A binder for this glutaredoxin family protein from Gammaproteobacteria faced a mixed chemical problem. The site combined acidic side chains, a tryptophan and other hydrophobic groups, and loops with accessible backbone, so charge, shape and hydrogen bonding all had to be accommodated together. The structures and binding effects described here were computed, and none was measured.

Target sequence: MTAPLLILYVTDGCHLCDTMEDFLKAHEIAFHYVDIASNDALTEEFGWVIPVLKYGDHCLTAPHNYDTLLDQLNLKG

Starting minibinder, 84 residues: QSAIDIIKSIMRLVKRAMALTKDPNRVNKSRARRLVRRIRRIVRGRRYHGQSRRIMRMLRRLSAREIQEVWVVANRLLKIARAQ

Computed backbone of the complex, before any changes:
């Protein structure tokens, strides 16, 4: 029995990434922070589409619809 | 001129371009990749002098998403340079 970890992929100086972080904190959703600039593979995969959220098999890339975001990640009760 | 100083100078240009563009989500990877290749050459060769106007002209042709990719690459280069 394991709950997946919510992972937020971002980089420094990204305004849209700050908005996503603020959203998650406002909804009291725990997450793991990953700076994609730390790794060439992450930069290549996600550099066009940050902020990226991963939760289990769900992967959401920008642009985001904040009205449906939690449903898309299967986090809404 | 150090690699770090050059990268920071390029990042200031990228931030300026971010603030000026309203073009939303169109992505032309070839234009962004051409600018990324130029930035890598400038940083590797430590030859930034006289490049700012050309870089800014190239940035002004990019969409917001393309400029974001350039920003991510600049951050990657900065992390690499700081680790040296």
């Amino acid at each position: 029995m394991t709950a997946p970890l919510l992972i937020l992929y971002v980089t420094d100086g990204c305004h849209l990434c700050d908005t996503m972080e603020d959203f998650l904190k406002a909804h009291e959703i725990a997450f793991h922070y990953v700076d994609i600039a730390s790794n060439d593979a992450l930069t290549e995969e996600f550099g066009w589409v940050i902020p990226v959220l991963k939760y289990g098999d769900h992967c959401l890339t920008a642009p985001h619809n904040y009205d449906t975001l939690l449903d898309q990640l299967n986090l809404k009760g | 001129q150090s690699a770090i100083d050059i990268i920071k100078s390029i990042m200031r240009l990228v931030k300026r371009a971010m603030a000026l563009t309203k073009d939303p989500n169109r992505v032309n990877k070839s234009r962004a990749r051409r600018l990324v290749r130029r930035i890598r050459r400038i940083v590797r060769g430590r030859r930034y002098h006289g490049q700012s106007r050309r870089i800014m002209r190239m940035l002004r042709r990019l969409s917001a998403r393309e400029i974001q990719e350039v920003w991510v690459v600049a951050n990657r280069l900065l992390k690499i340079a700081r680790a040296q």

The starting design lay against the site mainly through its fourth helix, with further contacts from helix 2 and the loop before it. Each mutant was built from, and compared with, the best design up to that point, called the reference. All mutations were in the binder.

## Mutant 1: position 68

Glutamine 68, in helix 4, rested against the target's Ile50. With glutamine 68 to phenylalanine introduced, the predicted affinity held about steady, and the reference stayed.

The ring touched the target's Cys14 as well as Ile50. However, binder Val72 lost contact with target Ile36 and Thr43, and binder Arg65 moved its backbone hydrogen bond from target Ile50 to Trp48. Gains and losses may have cancelled.

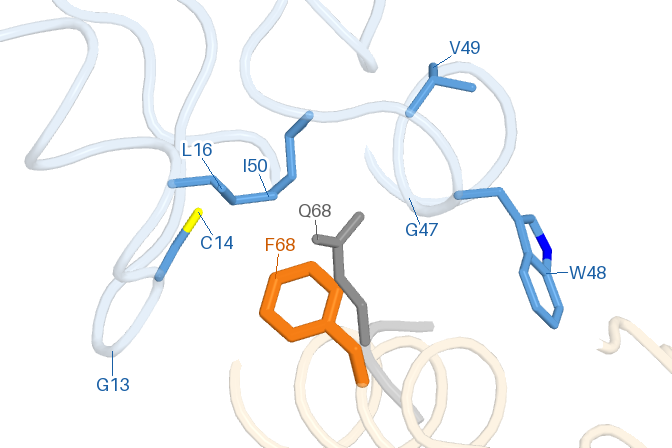
Glutamine 68 to phenylalanine near target Cys14 and Ile50, with the old side chain gray, the new one orange and target residues blue. The close-ups each come from a single predicted structure, whose polar contacts are dashed; a bond that most other predictions lack is treated as absent in the text.

## Mutant 2: position 76

Arginine 76 to leucine replaced a helix 4 residue that formed a salt bridge with target Asp40, hydrogen-bonded to the backbone of Ala37 and Ser38, and touched Ala37 and Asn39. As I read the prediction, this was a large loss for binding, and it was dropped.

No reliable bound arrangement emerged. Leucine has neither charge nor side-chain hydrogen-bond donors, so it probably could not serve this polar patch.

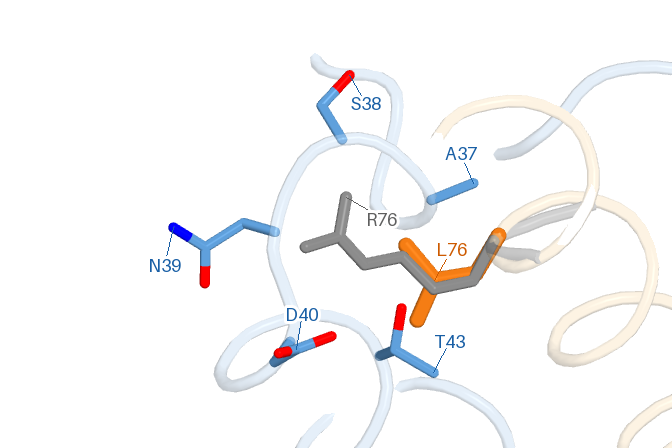
Arginine 76 to leucine, overlaid on the reference pose beside target Ala37, Ser38, Asn39 and Asp40.

## Mutant 3: positions 24 and 27

Proline 24 to lysine and valine 27 to isoleucine both fell in the loop before helix 2. Pro24 had no lasting target contact, while Val27 leaned on the target's Trp48. Where both mutations were made, the computed affinity climbed, and this mutant became the reference.

Lys24 stayed clear of the target, and Ile27 still met Trp48. Binder Gln68 gained a hydrogen bond to the Trp48 backbone, and Arg76 took over from Lys79 in packing against target Ser38. The larger isoleucine may have fitted the tryptophan better, but neither mutation was tried alone.

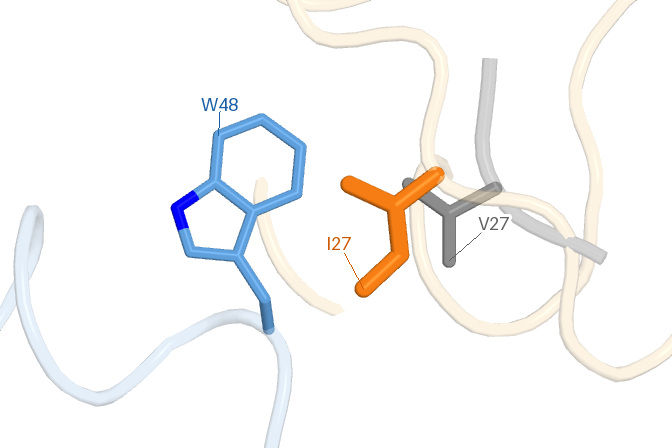
Valine 27 to isoleucine beside target Trp48.

## Mutant 4: position 29

Lysine 29, in helix 2, also lay against the target's Trp48. Given lysine 29 to tryptophan, the model expected greatly diminished binding, so the reference was kept.

The complex could not be placed with confidence. A lysine can lay its flexible chain along an aromatic ring while its charged tip stays in water, a fit that a rigid indole perhaps could not copy.

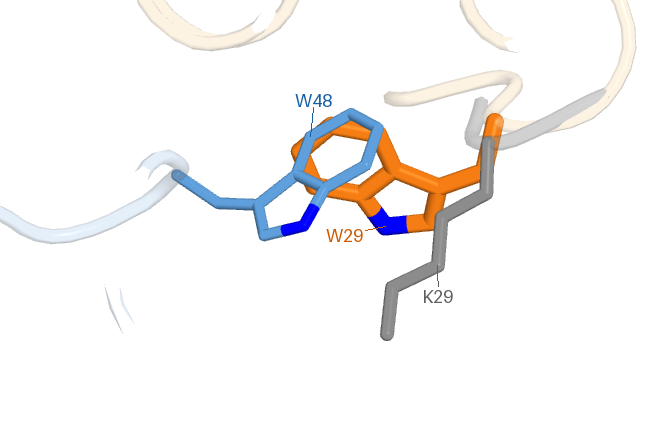
Lysine 29 to tryptophan, superimposed on the reference pose next to target Trp48.

## Mutant 5: positions 66 and 69

Glutamate 66 to leucine and glutamate 69 to glutamine removed two charges from helix 4. Glu66 only grazed target Trp48, whereas Glu69 packed against Gly47 and Trp48, close to the like charge of target Glu44. With the pair introduced, the predicted affinity fell sharply, and both were discarded.

There was no dependable pose to inspect. Removing a repulsion might have been expected to help, so the result went unexplained and could not be pinned on either mutation.

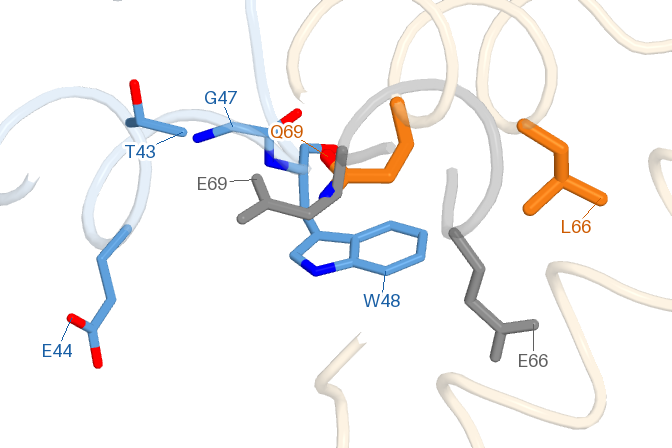
Glutamate 69 to glutamine and glutamate 66 to leucine, with target Glu44, Gly47 and Trp48.

## Mutant 6: position 69

Glutamate 69 to tyrosine changed only the residue that sat on target Gly47 and Trp48, near Glu44. The way I saw it, this was a large predicted gain for binding, and the mutant became the reference.

Tyr69 kept both contacts, and it also packed against Glu44 and hydrogen-bonded to it. The likely advantage was that a repelling charge gave way to a hydroxyl donor, carried on a ring that could lie over the glycine and beside the tryptophan.

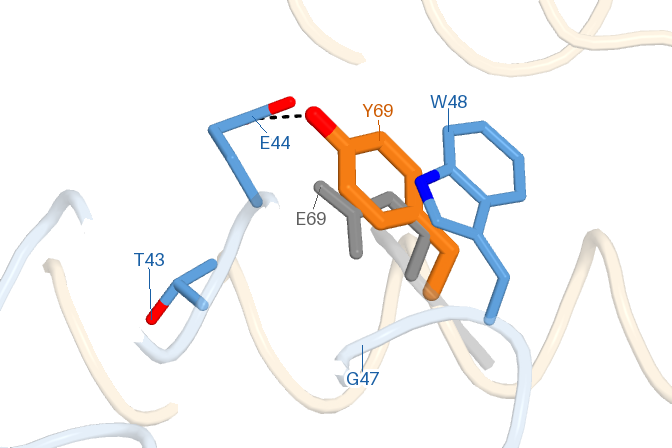
Glutamate 69 to tyrosine among target Thr43, Glu44, Gly47 and Trp48.

## Mutant 7: positions 29 and 68

Lysine 29 to leucine was combined with glutamine 68 to glutamate. Lys29 touched target Trp48, and Gln68 by now hydrogen-bonded to the backbone of Gly47, Trp48 and Ile50 while packing on Ile50. Where these mutations were made, the modelled affinity dropped steeply, and neither was kept.

Leu29 still touched Trp48, and binder Lys15 gained a bond to the target's Gly13 backbone, but Glu68 retained only its packing. Since uncharged phenylalanine had been tolerated earlier, placing a negative charge near backbone carbonyls may have mattered more than the lost bonds. Leu29 could have shared the blame.

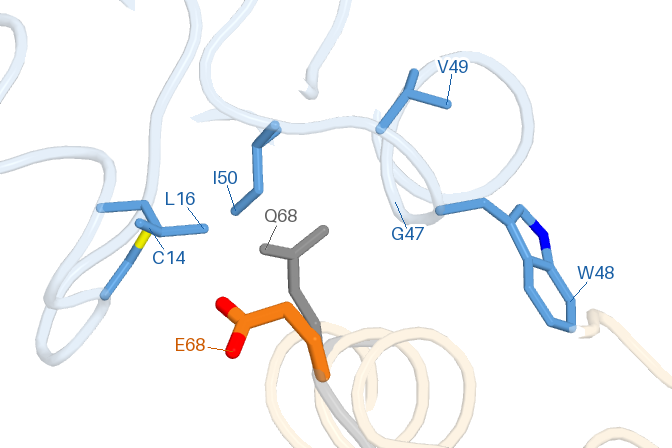
Glutamine 68 to glutamate beside target Gly47, Trp48, Val49 and Ile50.

## Mutant 8: positions 65 and 66

Arginine 65 to glutamate and glutamate 66 to proline altered neighbors in helix 4. Arg65 hydrogen-bonded to the target's Ile50 backbone and touched Ala62, while Glu66 just brushed Trp48. Given both mutations, the model expected far weaker binding, and the reference stood.

No convincing pose was found. Glutamate could not replace arginine as a donor, and proline may have disturbed the helix, so either could have been responsible.

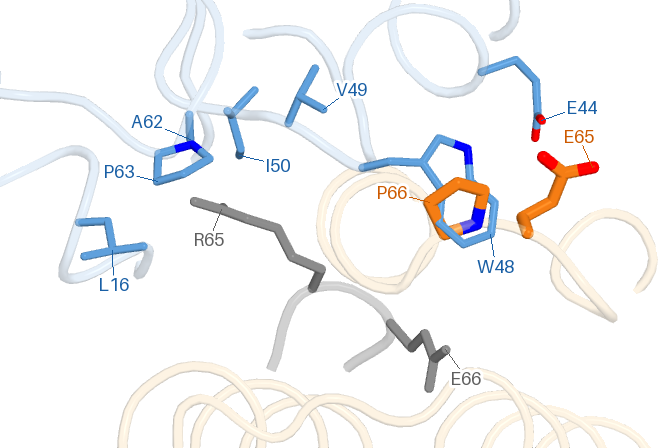
Arginine 65 to glutamate and glutamate 66 to proline, laid onto the reference pose near target Trp48, Ile50 and Ala62.

## Mutant 9: position 15

Lysine 15, in helix 1, had no persistent target contact in the reference. With lysine 15 to arginine introduced, the computed affinity stayed about level, and the mutation was not adopted.

Arg15 made no stable contact either. Exchanging one positive side chain for another outside the main interface presumably changed little.

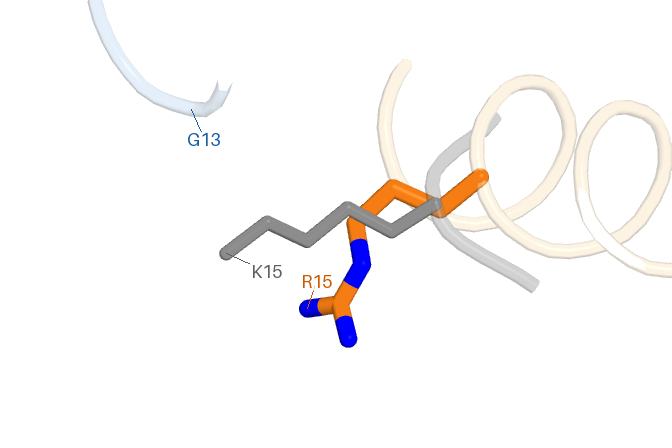
Lysine 15 to arginine, with target Gly13.

## Mutant 10: position 69

Tyrosine 69 to aspartate removed the ring that touched target Glu44, Gly47 and Trp48, along with its hydrogen bond to Glu44. To my eye, the prediction showed a severe loss for binding, and Tyr69 stayed.

The mutant had no trustworthy pose. Aspartate probably restored the repulsion from Glu44 while offering even less packing surface than the original glutamate.

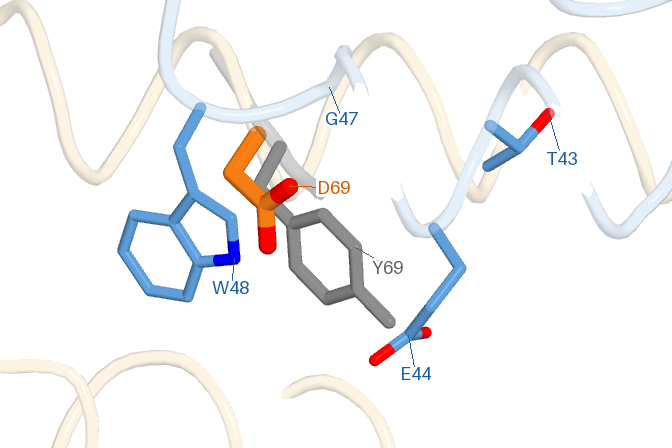
Tyrosine 69 to aspartate, with target Glu44, Gly47 and Trp48.

## Mutant 11: positions 29 and 65

Lysine 29 to phenylalanine and arginine 65 to methionine replaced two positive residues, the first lying on target Trp48 and the second bonded to the Ile50 backbone and touching Ala62. Where both were made, the predicted affinity sank a long way, and the pair was set aside.

Phe29 still met Trp48, but Met65 lost the arginine's contacts and only skimmed that tryptophan. Binder Gln68 lost its bond to the Trp48 backbone, and Tyr69 its packing on Glu44. Losing two positive charges facing an acidic target may have contributed, although the effects could not be separated.

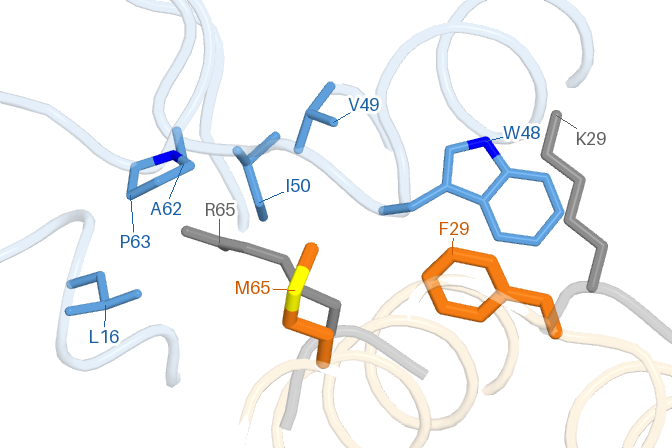
Arginine 65 to methionine and lysine 29 to phenylalanine, with target Trp48, Ile50 and Ala62.

## Mutant 12: positions 33 and 69

Arginine 33 to lysine accompanied tyrosine 69 to isoleucine. Arg33, in helix 2, formed a salt bridge with target Glu44 and touched Trp48, while Tyr69 engaged Glu44, Gly47 and Trp48. Given these mutations, the model expected diminished binding, and the reference remained.

Lys33 kept its contact with Trp48, and Ile69 with Gly47 and Trp48, but neither engaged Glu44. Releasing that carboxylate from both partners seemed to outweigh a new hydrogen bond from binder Asn75 to target Thr11.

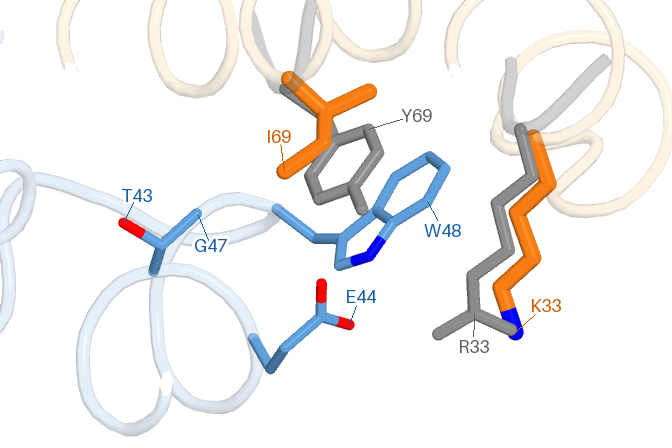
Tyrosine 69 to isoleucine and arginine 33 to lysine near target Glu44, Gly47 and Trp48.

## Mutant 13: positions 33 and 76

Arginine 33 to methionine and arginine 76 to lysine changed the salt-bridge partners of target Glu44 and Asp40. Arg33 also touched Trp48, and Arg76 had further contacts from Ala37 to Asn39. With both introduced, the modelled affinity fell heavily, and neither was carried forward.

Met33 lost steady contact with the target. Lys76 held on to Asp40 and Ala37 but made no backbone bonds. Binder Tyr69 traded target Glu44 for Thr43, Val72 left Gly47, and Asn75 bonded to Thr11. Arginine's ability to donate several hydrogen bonds may have mattered at either position.

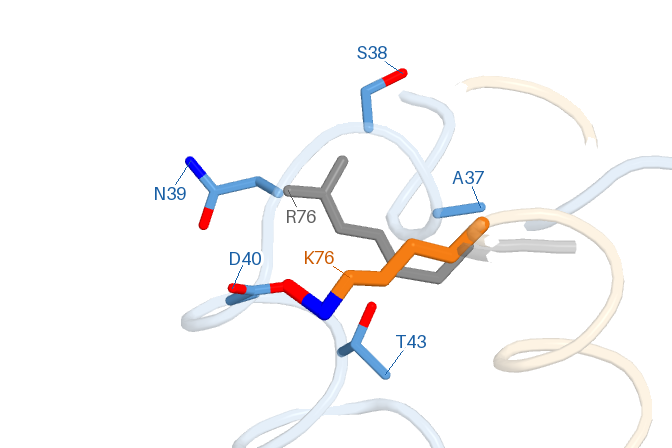
Arginine 76 to lysine beside target Ala37, Ser38, Asn39 and Asp40.

## Mutant 14: position 22

Lysine 22 to arginine changed a loop residue with no regular target contact. I read this as a non-event for predicted binding, and the reference was unchanged.

Arg22 likewise stayed away from the target, which probably left its different shape with nothing to act on.

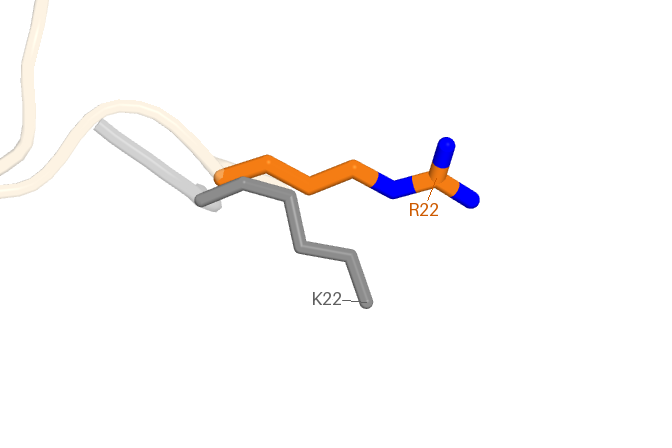
Lysine 22 to arginine, with no target residue close enough to be drawn.

## Mutant 15: position 65

Arginine 65 to leucine replaced, by itself, the residue that bonded to the target's Ile50 backbone and touched Ala62. Where this mutation was made, the computed affinity declined, so Arg65 was retained.

Leu65 lost both contacts and made only glancing contact with Trp48, as methionine had. This suggested that the position needed arginine's reach and polar tip, despite its hydrophobic neighbors.

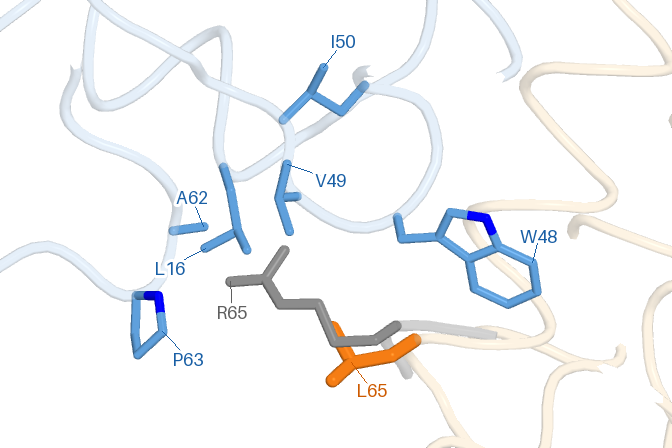
Arginine 65 to leucine near target Trp48, Ile50 and Ala62.

## Mutant 16: position 69

Tyrosine 69 to tryptophan enlarged the ring that lay on target Gly47 and Trp48 and bonded to Glu44. Given this mutation, the model expected weaker binding, and it was not kept.

Trp69 preserved the packing on Gly47 and Trp48, but hydrogen-bonded to the Thr43 backbone and lost Glu44. An aromatic ring alone was apparently insufficient, and the placement of its donor seemed to count.

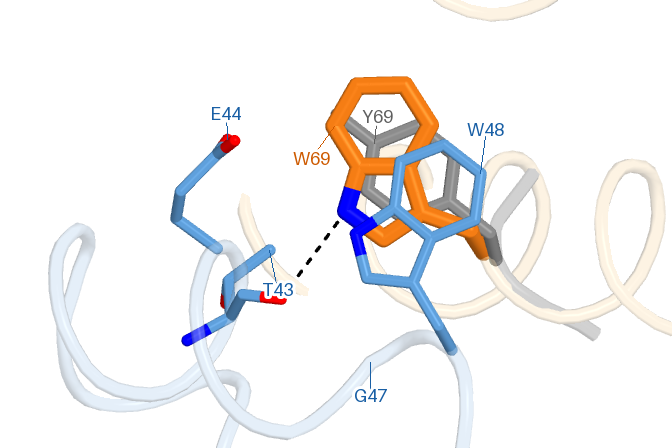
Tyrosine 69 to tryptophan among target Thr43, Glu44, Gly47 and Trp48.

## What the predictions favored

The best design was mutant 6, which carried proline 24 to lysine, valine 27 to isoleucine and glutamate 69 to tyrosine. It had a confidently modelled interface and was predicted to bind far better than the start.

Final sequence: QSAIDIIKSIMRLVKRAMALTKDKNRINKSRARRLVRRIRRIVRGRRYHGQSRRIMRMLRRLSAREIQYVWVVANRLLKIARAQ

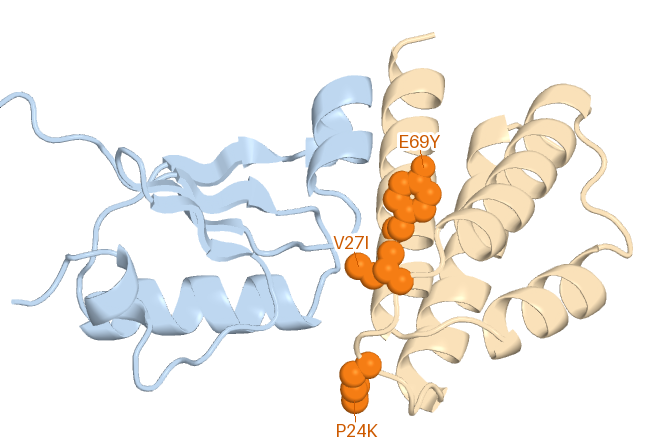
The whole final complex, with the target pale blue, the binder pale orange and side chains that differ from the start as orange spheres.

The predictions favored surrounding the target's Trp48 with binder Ile27, Lys29, Ala32, Arg33 and Tyr69, and meeting its Glu44 with both Arg33 and the Tyr69 hydroxyl. They favored arginine at binder positions 65 and 76, where a long donor reached target backbone and, at 76, also Asp40. Position 68 suited an uncharged residue, with glutamine supplying backbone bonds. Binder Trp71 and Asn75 bonded to the target's Asp12 backbone, Val72 packed against Ile36, Thr43 and Gly47, and Lys79 paired with Asp35, although these four were never varied.

The predictions argued against acidic side chains at position 69 and against leucine at 65 or 76. Acids at 65 and 68 were suspect too, though tried only alongside other mutations. Every mutant with a hydrophobic replacement for Lys29 fared badly, and lysine-to-arginine swaps away from the interface offered nothing. Overall, the modelled site preferred side chains that combined packing with a well-placed hydrogen-bond donor.